Side-chain replacements in a minibinder against a truncated hemoglobin

The target is a group 1 truncated hemoglobin from Nitrospinota.

Target sequence: MDAKKSLFERVGGRAVLERVHKSFYDKLYAHPILKQFFAHKDQKEIEDQQTDFMTSNMGGGKIFTGKTPETCHRHLFITREWLDLRNALLAESLKECGIPEDLAGKWMDIQKAFERAVEKKDIGECKKRFATDEIIVAKTPGGAAGGNAASR

Starting binder sequence: MSEIRKKAILKFREFLLEEFKNSEKVLKEVEELIEELLSKPIEQLADAFGSFVAFIYINDGDDPEIMKSLEKAIKAFDELMEILKKYENQ

This is the structural model for those sequences.
């Protein structure tokens, strides 16, 4: 079998991941709906966690020590609509950062591999991380949050 | 762990071993996945499966036969989760 460069090496390593994630989270934190899922979360800390996560899942070494996608997102009412919007913003950042289209597709495929751990079909699938935690449901201009009938 | 959950996961294991029988590297990853499915809470099984899918994308994403097998594995995992969720409510 032929040895291959990892996807991590092929996209340009940690510096490239950091550039893409800064662009991506700048968009998320500025988005009037999606920013609500990041209340009280420092953007740089999230960028670093995502960079470590993607480094590990792109073959760049097993360096990620954070919580799993389910554990990090269990309290967030993230629907298919919000995941599709998130993916569109990531695709924009990948293009803006000059990531070749085939590598951007592989990057997106890895992100999509974890959607089953994050997506909720109804608010009852959400779980508090701890006793005083809040379930977070995004509010939209028109009242309803992402196909969710209740905002509380 | 309930006997129904264990049986369903071991049936899923047999499916994956047959589907990926010609890919020794994938077979090793299958065993790691199954160990996680047998030991983790039901709400964390999708995390484990996501890591398995990502491993295949990284190492075999350009192999059309392996990608076809992965598609079948994804459908089988969704069926497994439906079974597990059904019996969790009992």
């Amino acid at each position: 079998m032929d040895a291959k460069k990892s996807l991590f090496e092929r996209v340009g390593g940690r510096a490239v991941l950091e550039r893409v994630h800064k662009s991506f989270y700048d968009k998320l934190y500025a988005h009037p709906i999606l920013k609500q899922f990041f209340a009280h979360k420092d953007q740089k800390e999230i960028e670093d966690q995502q960079t470590d996560f993607m480094t590990s899942n792109m073959g760049g070494g097993k360096i990620f020590t954070g919580k799993t996608p389910e554990t990090c997102h269990r309290h967030l009412f993230i629907t298919r609509e919000w995941l599709d919007l998130r993916n569109a913003l990531l695709a924009e950042s990948l293009k803006e950062c000059g990531i070749p289209e085939d590598l951007a597709g592989k990057w997106m495929d890895i992100q999509k591999a974890f959607e089953r751990a994050v997506e909720k079909k109804d608010i009852g699938e959400c779980k508090k991380r701890f006793a005083t935690d809040e379930i977070i449901v995004a509010k939209t201009p028109g009242g309803a949050a992402g196909g969710n009938a209740a905002s509380r | 762990m309930s006997e129904i959950r264990k049986k369903a996961i071991l049936k899923f294991r047999e499916f994956l071993l047959e589907e990926f029988k010609n890919s020794e590297k994938v077979l090793k990853e299958v065993e790691e996945l199954i160990e996680e499915l047998l030991s983790k809470p039901i709400e964390q099984l999708a995390d484990a499966f996501g890591s398995f899918v990502a491993f295949i994308y990284i190492n075999d994403g350009d192999d059309p036969e392996i990608m076809k097998s992965l598609e079948k594995a994804i459908k089988a995992f969704d069926e497994l989760m439906e079974i597990l969720k059904k019996y969790e409510n009992q």

Every structure here is computed, and every statement about binding is inferred from those structures rather than measured.

1. The starting design serves as the template. D78->T, in helix 4 of the binder, is predicted to weaken binding. D78 forms a salt bridge with R116 of the target, whereas the neutral, branched threonine hardly reaches that arginine. The cost plausibly comes from removing a negative charge near a positive one. The template keeps D78.

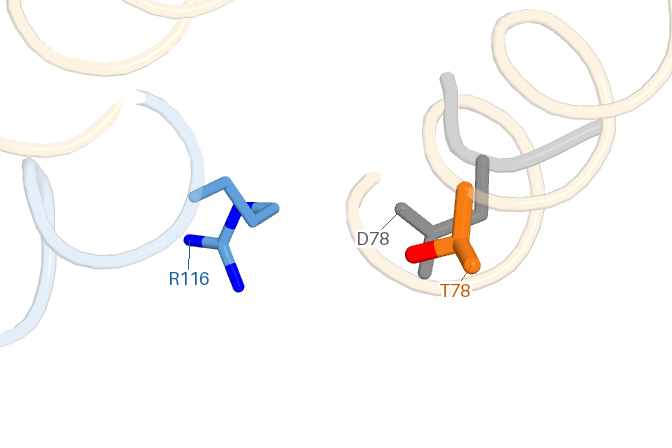
D78->T beside target R116, with the old side chain in gray, the new one in orange and the target residue in blue. The close-ups each come from a single predicted structure, whose polar contacts are dashed; the text follows the consensus of the predictions, so the two can differ.

2. With D47->A, in binder helix 3, the modelled interaction gets much weaker. The aspartate hydrogen-bonds to target T68 and to the backbone of target E70, and lies against both residues. Alanine offers only a methyl group, which rests on target P69. The two hydrogen bonds appear to be worth far more than any relief from having an acid close to the acidic E70. D47 stays.

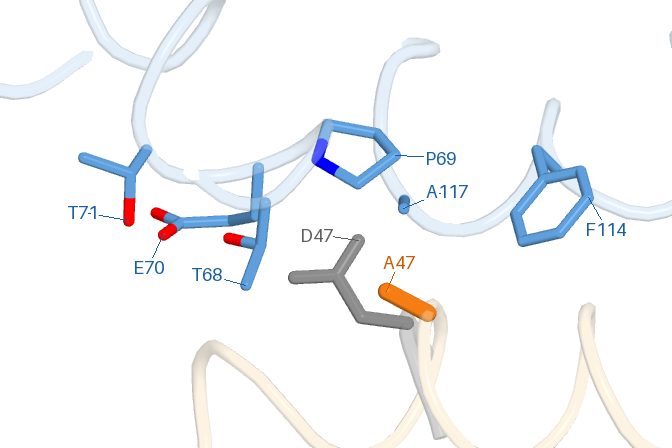
D47->A with target T68, P69, E70, T71, F114 and A117.

3. The replacement Y57->R, also in helix 3, is predicted to weaken binding. The tyrosine ring lies across target D109 and I110. Arginine stays against D109 and hydrogen-bonds to its backbone, but it leaves I110 and makes no salt bridge with the nearby acid. A flexible, charged chain is probably a poor substitute for a flat ring on this partly nonpolar surface, and the mutant is set aside.

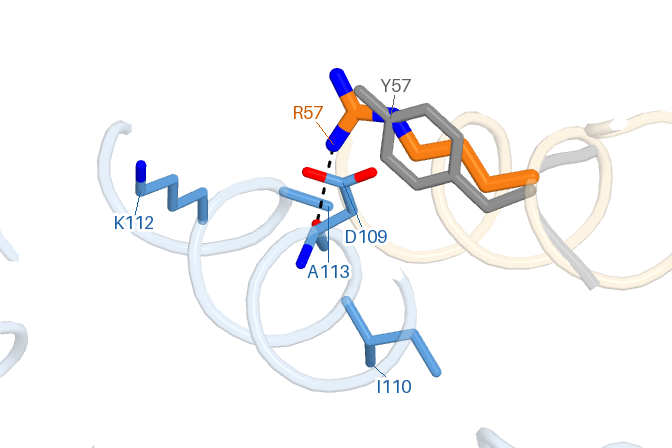
Y57->R with target D109, I110, K112 and A113.

4. For A46->D, in helix 3, the modelled interaction gets weaker. The small alanine sits against target R116 and A117. Aspartate keeps both contacts and adds a salt bridge to R116, so the contacts alone do not explain the loss. One possibility is that shedding water from a carboxylate in this close fit costs more than the bridge returns. The template retains A46.

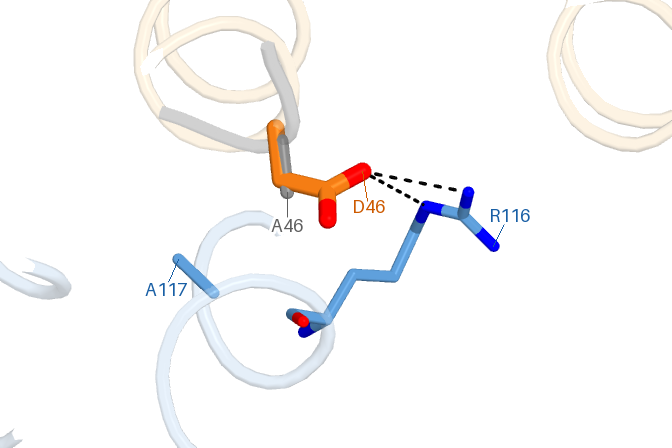
A46->D with target R116 and A117.

5. Y57->E is predicted to weaken binding. Like the tyrosine it replaces, glutamate touches target D109 and I110, but it brings a negative charge close to that of D109. Repulsion may contribute, although the positive arginine also fared worse here. The shared explanation is more likely the exchange of an aromatic face for a charged chain. Y57 remains.

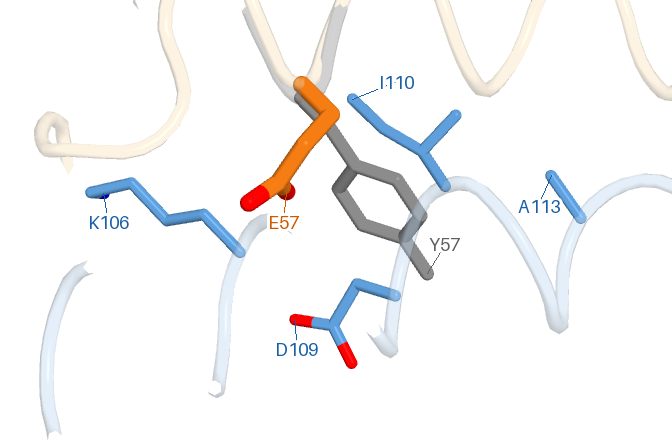
Y57->E with target K106, D109, I110 and A113.

6. When helix 3 carries E43->K, the modelled interaction gets weaker. The glutamate lies against target E70 and forms a salt bridge with target K127. Lysine loses that bridge and rests on E70 and target R74, with its charge close to the like charge of R74. The target presents both signs of charge here, and lysine seems to gain too little to make up for the lost pairing. The template is unchanged.

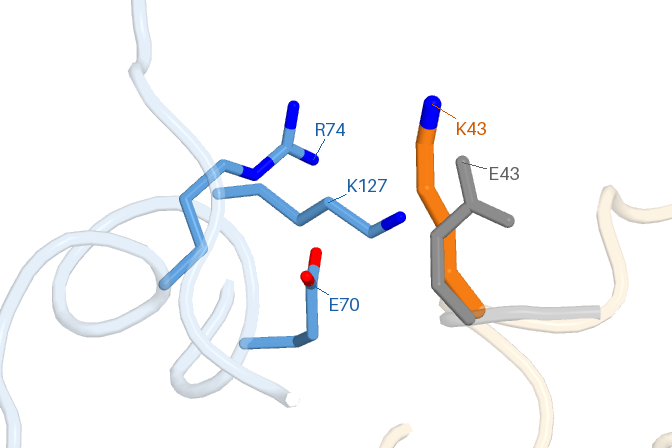
E43->K with target E70, R74 and K127.

7. D78->E leaves predicted binding about the same. The longer acid only grazes target R116, so the salt bridge made by aspartate disappears. Elsewhere, binder F77 loses contact with R116, and binder Y57 with target I110. The bridge itself thus seems dispensable. Because glutamate is tolerated and threonine is not, nearby negative charge may be what counts, or threonine may simply suit the helix less well. D78 is kept.

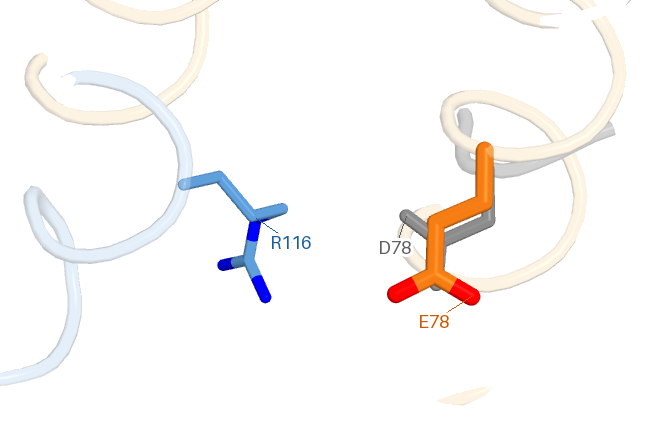
D78->E with target R116.

8. E43->R is predicted to strengthen binding. Arginine gives up the glutamate's salt bridge to target K127 and lies against target E70 and R74, near the positive charges of both R74 and K127. Binder Q44 also gains a hydrogen bond to target T71. Charge alone cannot explain the result, since lysine fared worse. The broad guanidinium group may fit this surface better, and the new Q44 bond may help. This mutant becomes the template.

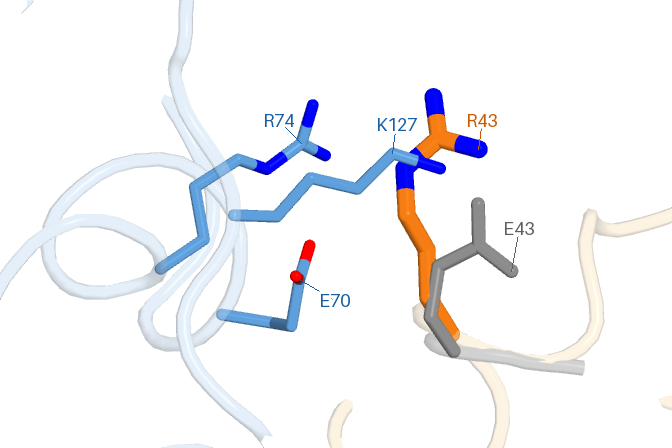
E43->R with target E70, R74 and K127.

9. With S51->Q in helix 3, the modelled interaction is essentially unchanged. Serine makes only glancing contact with target F114. Glutamine reaches far enough to lie against that ring and hydrogen-bond to target N57, and binder R43 forms a salt bridge with target E70 in this model. The added contacts bring no evident gain, perhaps because ordering a long polar side chain offsets them. The template keeps S51.

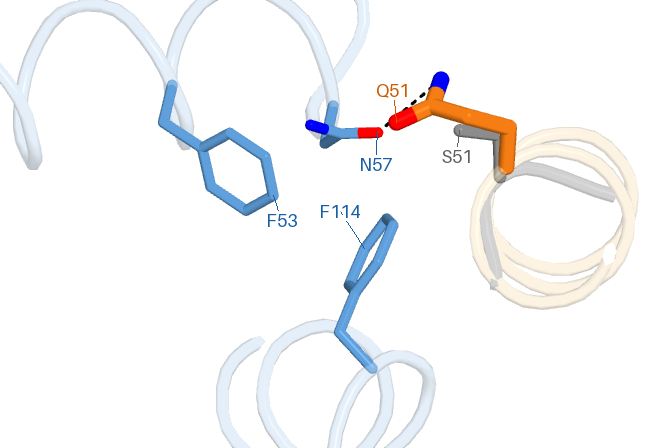
S51->Q with target F53, N57 and F114.

10. Y57->F makes no appreciable difference to predicted binding. In the current template the tyrosine rests on target D109, while phenylalanine covers both D109 and I110. Elsewhere, binder R43 pairs with target E70 and hydrogen-bonds to the backbone of target E125, and binder A54 meets target N57. Set beside the charged replacements, this mutant suggests that the ring matters and its hydroxyl does not. Y57 is retained.

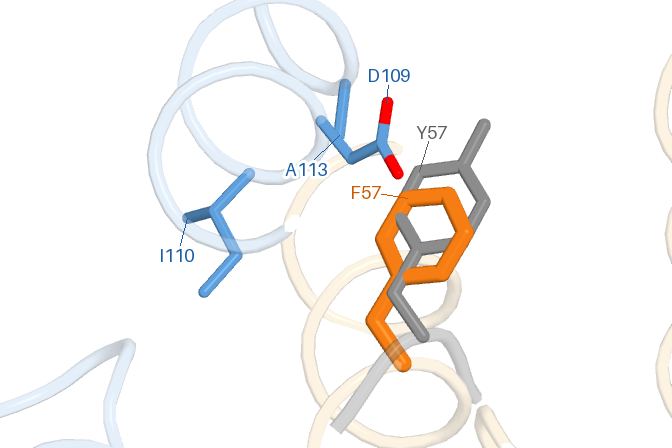
Y57->F with target D109, I110 and A113.

11. The modelled interaction gets weaker with A54->I, in helix 3. Alanine sits against target F114. Isoleucine touches F114 together with target N57, I110 and A113, and the salt bridge from binder R43 to target E70 appears again. A larger nonpolar group might seem well suited to these mostly hydrophobic neighbours, but its branched bulk probably crowds a space where a methyl group suffices. A54 stays in the template.

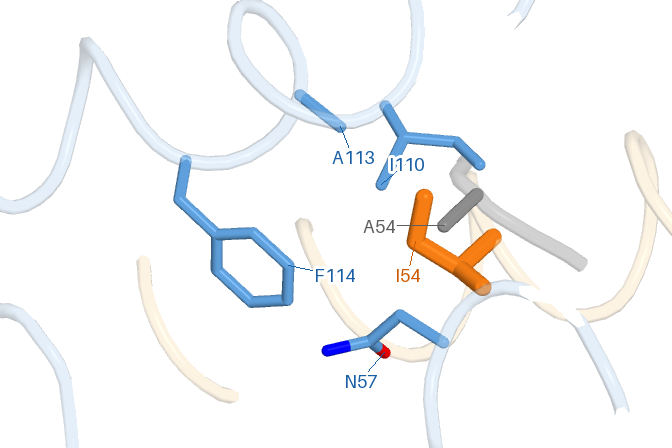
A54->I with target N57, I110, A113 and F114.

12. I58->A, one turn farther along helix 3, is predicted to strengthen binding. Isoleucine contacts target N57, M58 and I110, whereas alanine keeps M58 and picks up target L7. Binder A54 now meets target N57, and binder R43 gains the salt bridge to E70 and the hydrogen bond to the E125 backbone. Those additions also occur in a mutant with no predicted gain, so they are unlikely to be the whole cause. Removing bulk may let the helix settle more comfortably on the target. This mutant, with R43 and A58, is the new template.

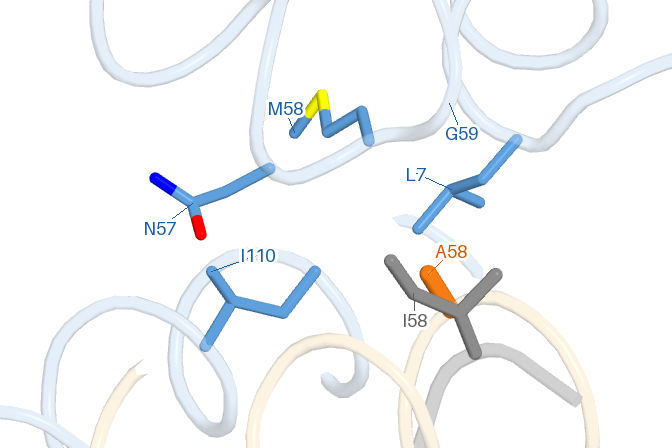
I58->A with target L7, N57, M58, G59 and I110.

13. D47->N is predicted to weaken binding. Asparagine preserves the hydrogen bonds to target T68 and the E70 backbone and removes the like-charge pairing with E70, though it no longer lies against that residue. Binder Q44 also gains hydrogen bonds to T68 and E70. The contacts give little reason for a loss, but a charged carboxylate may accept stronger hydrogen bonds than a neutral amide. That would fit the order of aspartate, then asparagine, then alanine. D47 is kept.

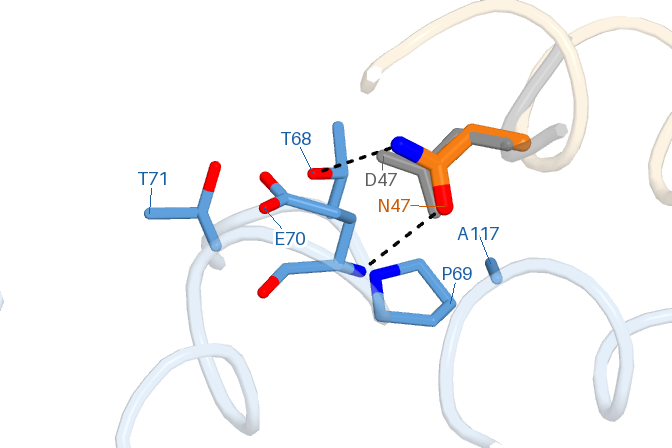
D47->N with target T68, P69, E70, T71 and A117.

14. After I74->G, in helix 4, the modelled interaction stays much as it was. Isoleucine scarcely touches target R116. With the side chain gone, the glycine backbone hydrogen-bonds to that arginine, and binder F49 comes into contact with it too. These gains may be balanced by glycine's tendency to loosen a helix. The template retains I74.

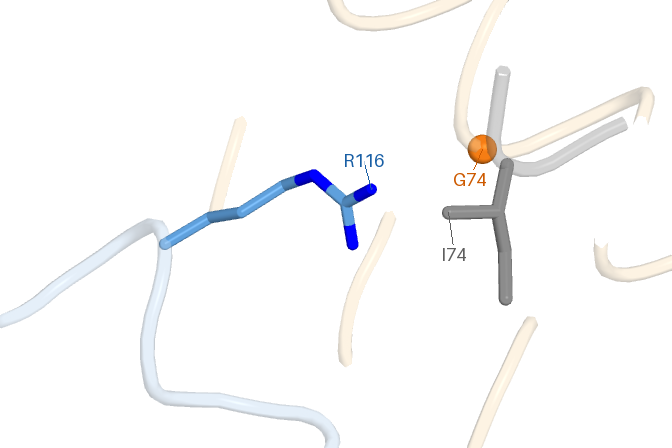
I74->G with target R116.

15. For A58->N, the modelled interaction gets weaker. Alanine nestles against target L7 and M58. Asparagine keeps the M58 contact but trades the packing on L7 for a hydrogen bond to its backbone. A polar amide is probably ill suited to these two nonpolar side chains, and isoleucine, which is also larger, fared worse than alanine as well. A58 remains.

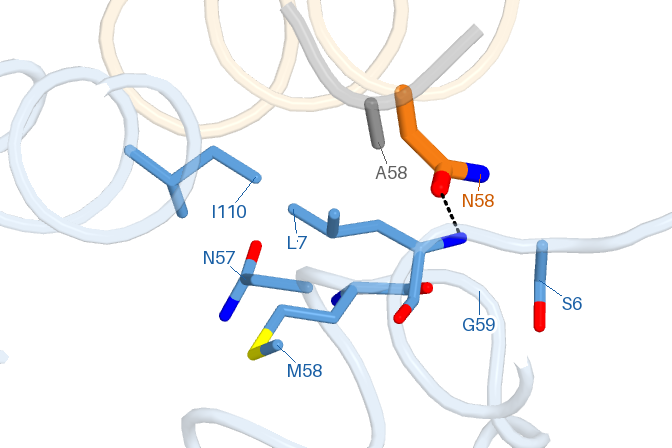
A58->N with target S6, L7, N57, M58, G59 and I110.

16. Y57->K is predicted to weaken binding. Tyrosine covers target D109 and I110 in this template, while lysine touches only D109 and forms no salt bridge with it. Binder A54 loses its own contact with I110. As with arginine and glutamate, a charged chain appears unable to do the work of the ring, and the template keeps Y57.

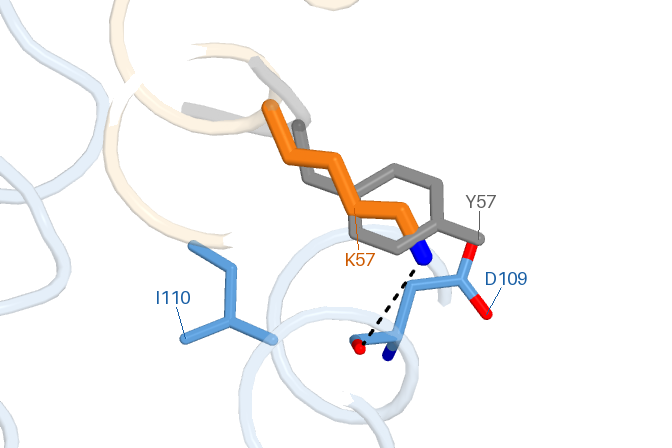
Y57->K with target D109 and I110.

17. N59->T, in helix 3, has little effect on predicted binding. Asparagine only brushes target K4, and threonine makes no consistent contact with the target. The position seems to lie at the rim of the interface, where exchanging one small polar side chain for another matters little. N59 stays.

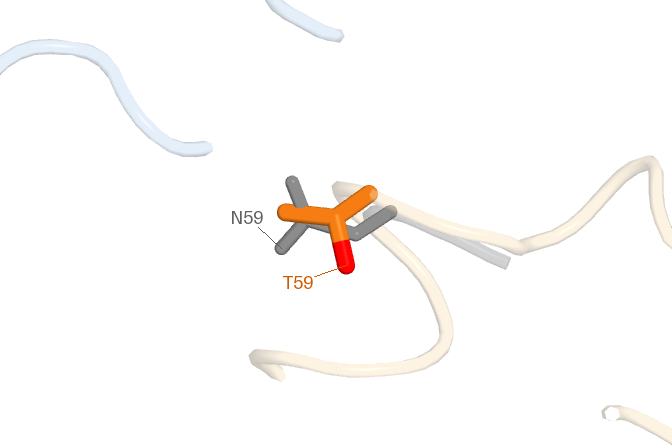
N59->T, with no target residue close enough to be drawn.

The best design overall is mutant 12, which carries E43->R and I58->A. It is predicted to bind much more strongly than the starting design, and its interface is modelled with confidence.

Final binder sequence: MSEIRKKAILKFREFLLEEFKNSEKVLKEVEELIEELLSKPIRQLADAFGSFVAFIYANDGDDPEIMKSLEKAIKAFDELMEILKKYENQ

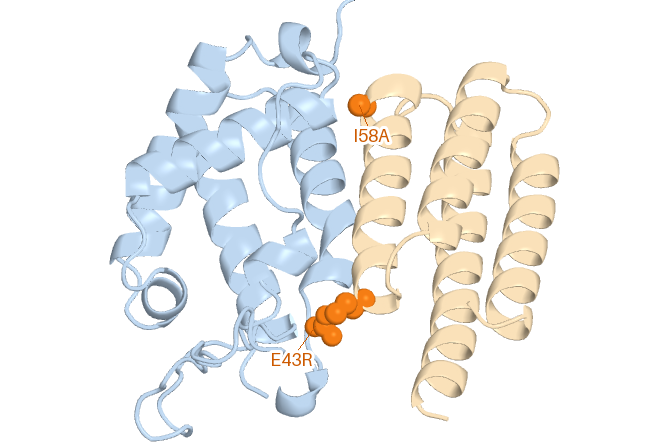
The final complex, with the target in pale blue, the binder in pale orange and the side chains that differ from the start as orange spheres.

The predictions favor a binder that lays helix 3 along the target, anchored at one end by polar contacts. Position 47 is best as aspartate, hydrogen-bonded to target T68 and the E70 backbone. Position 43 favors arginine over glutamate or lysine, and in the final model it pairs with target E70 and reaches the E125 backbone, while binder Q44 bonds to target T71.

Along the rest of the helix, the models favor small nonpolar side chains and one ring. Alanine suits position 46 against target R116 and A117, position 54 against N57, I110 and F114, and position 58 against L7 and M58. Position 57 calls for tyrosine or phenylalanine over target D109 and I110. An acid at position 78 in helix 4 is favored near target R116, while positions 51, 59 and 74 each tolerate the one replacement tried. Binder V53, D62 and F77 contact target A113, K106 and R116, respectively, but their importance is untested.

The predictions argue against removing the carboxylate at 47, placing a charge at 57, putting lysine at 43 or threonine at 78, and crowding the alanine positions with the larger residues tried there. On this target, an extra hydrogen bond or salt bridge does not by itself signal stronger predicted binding.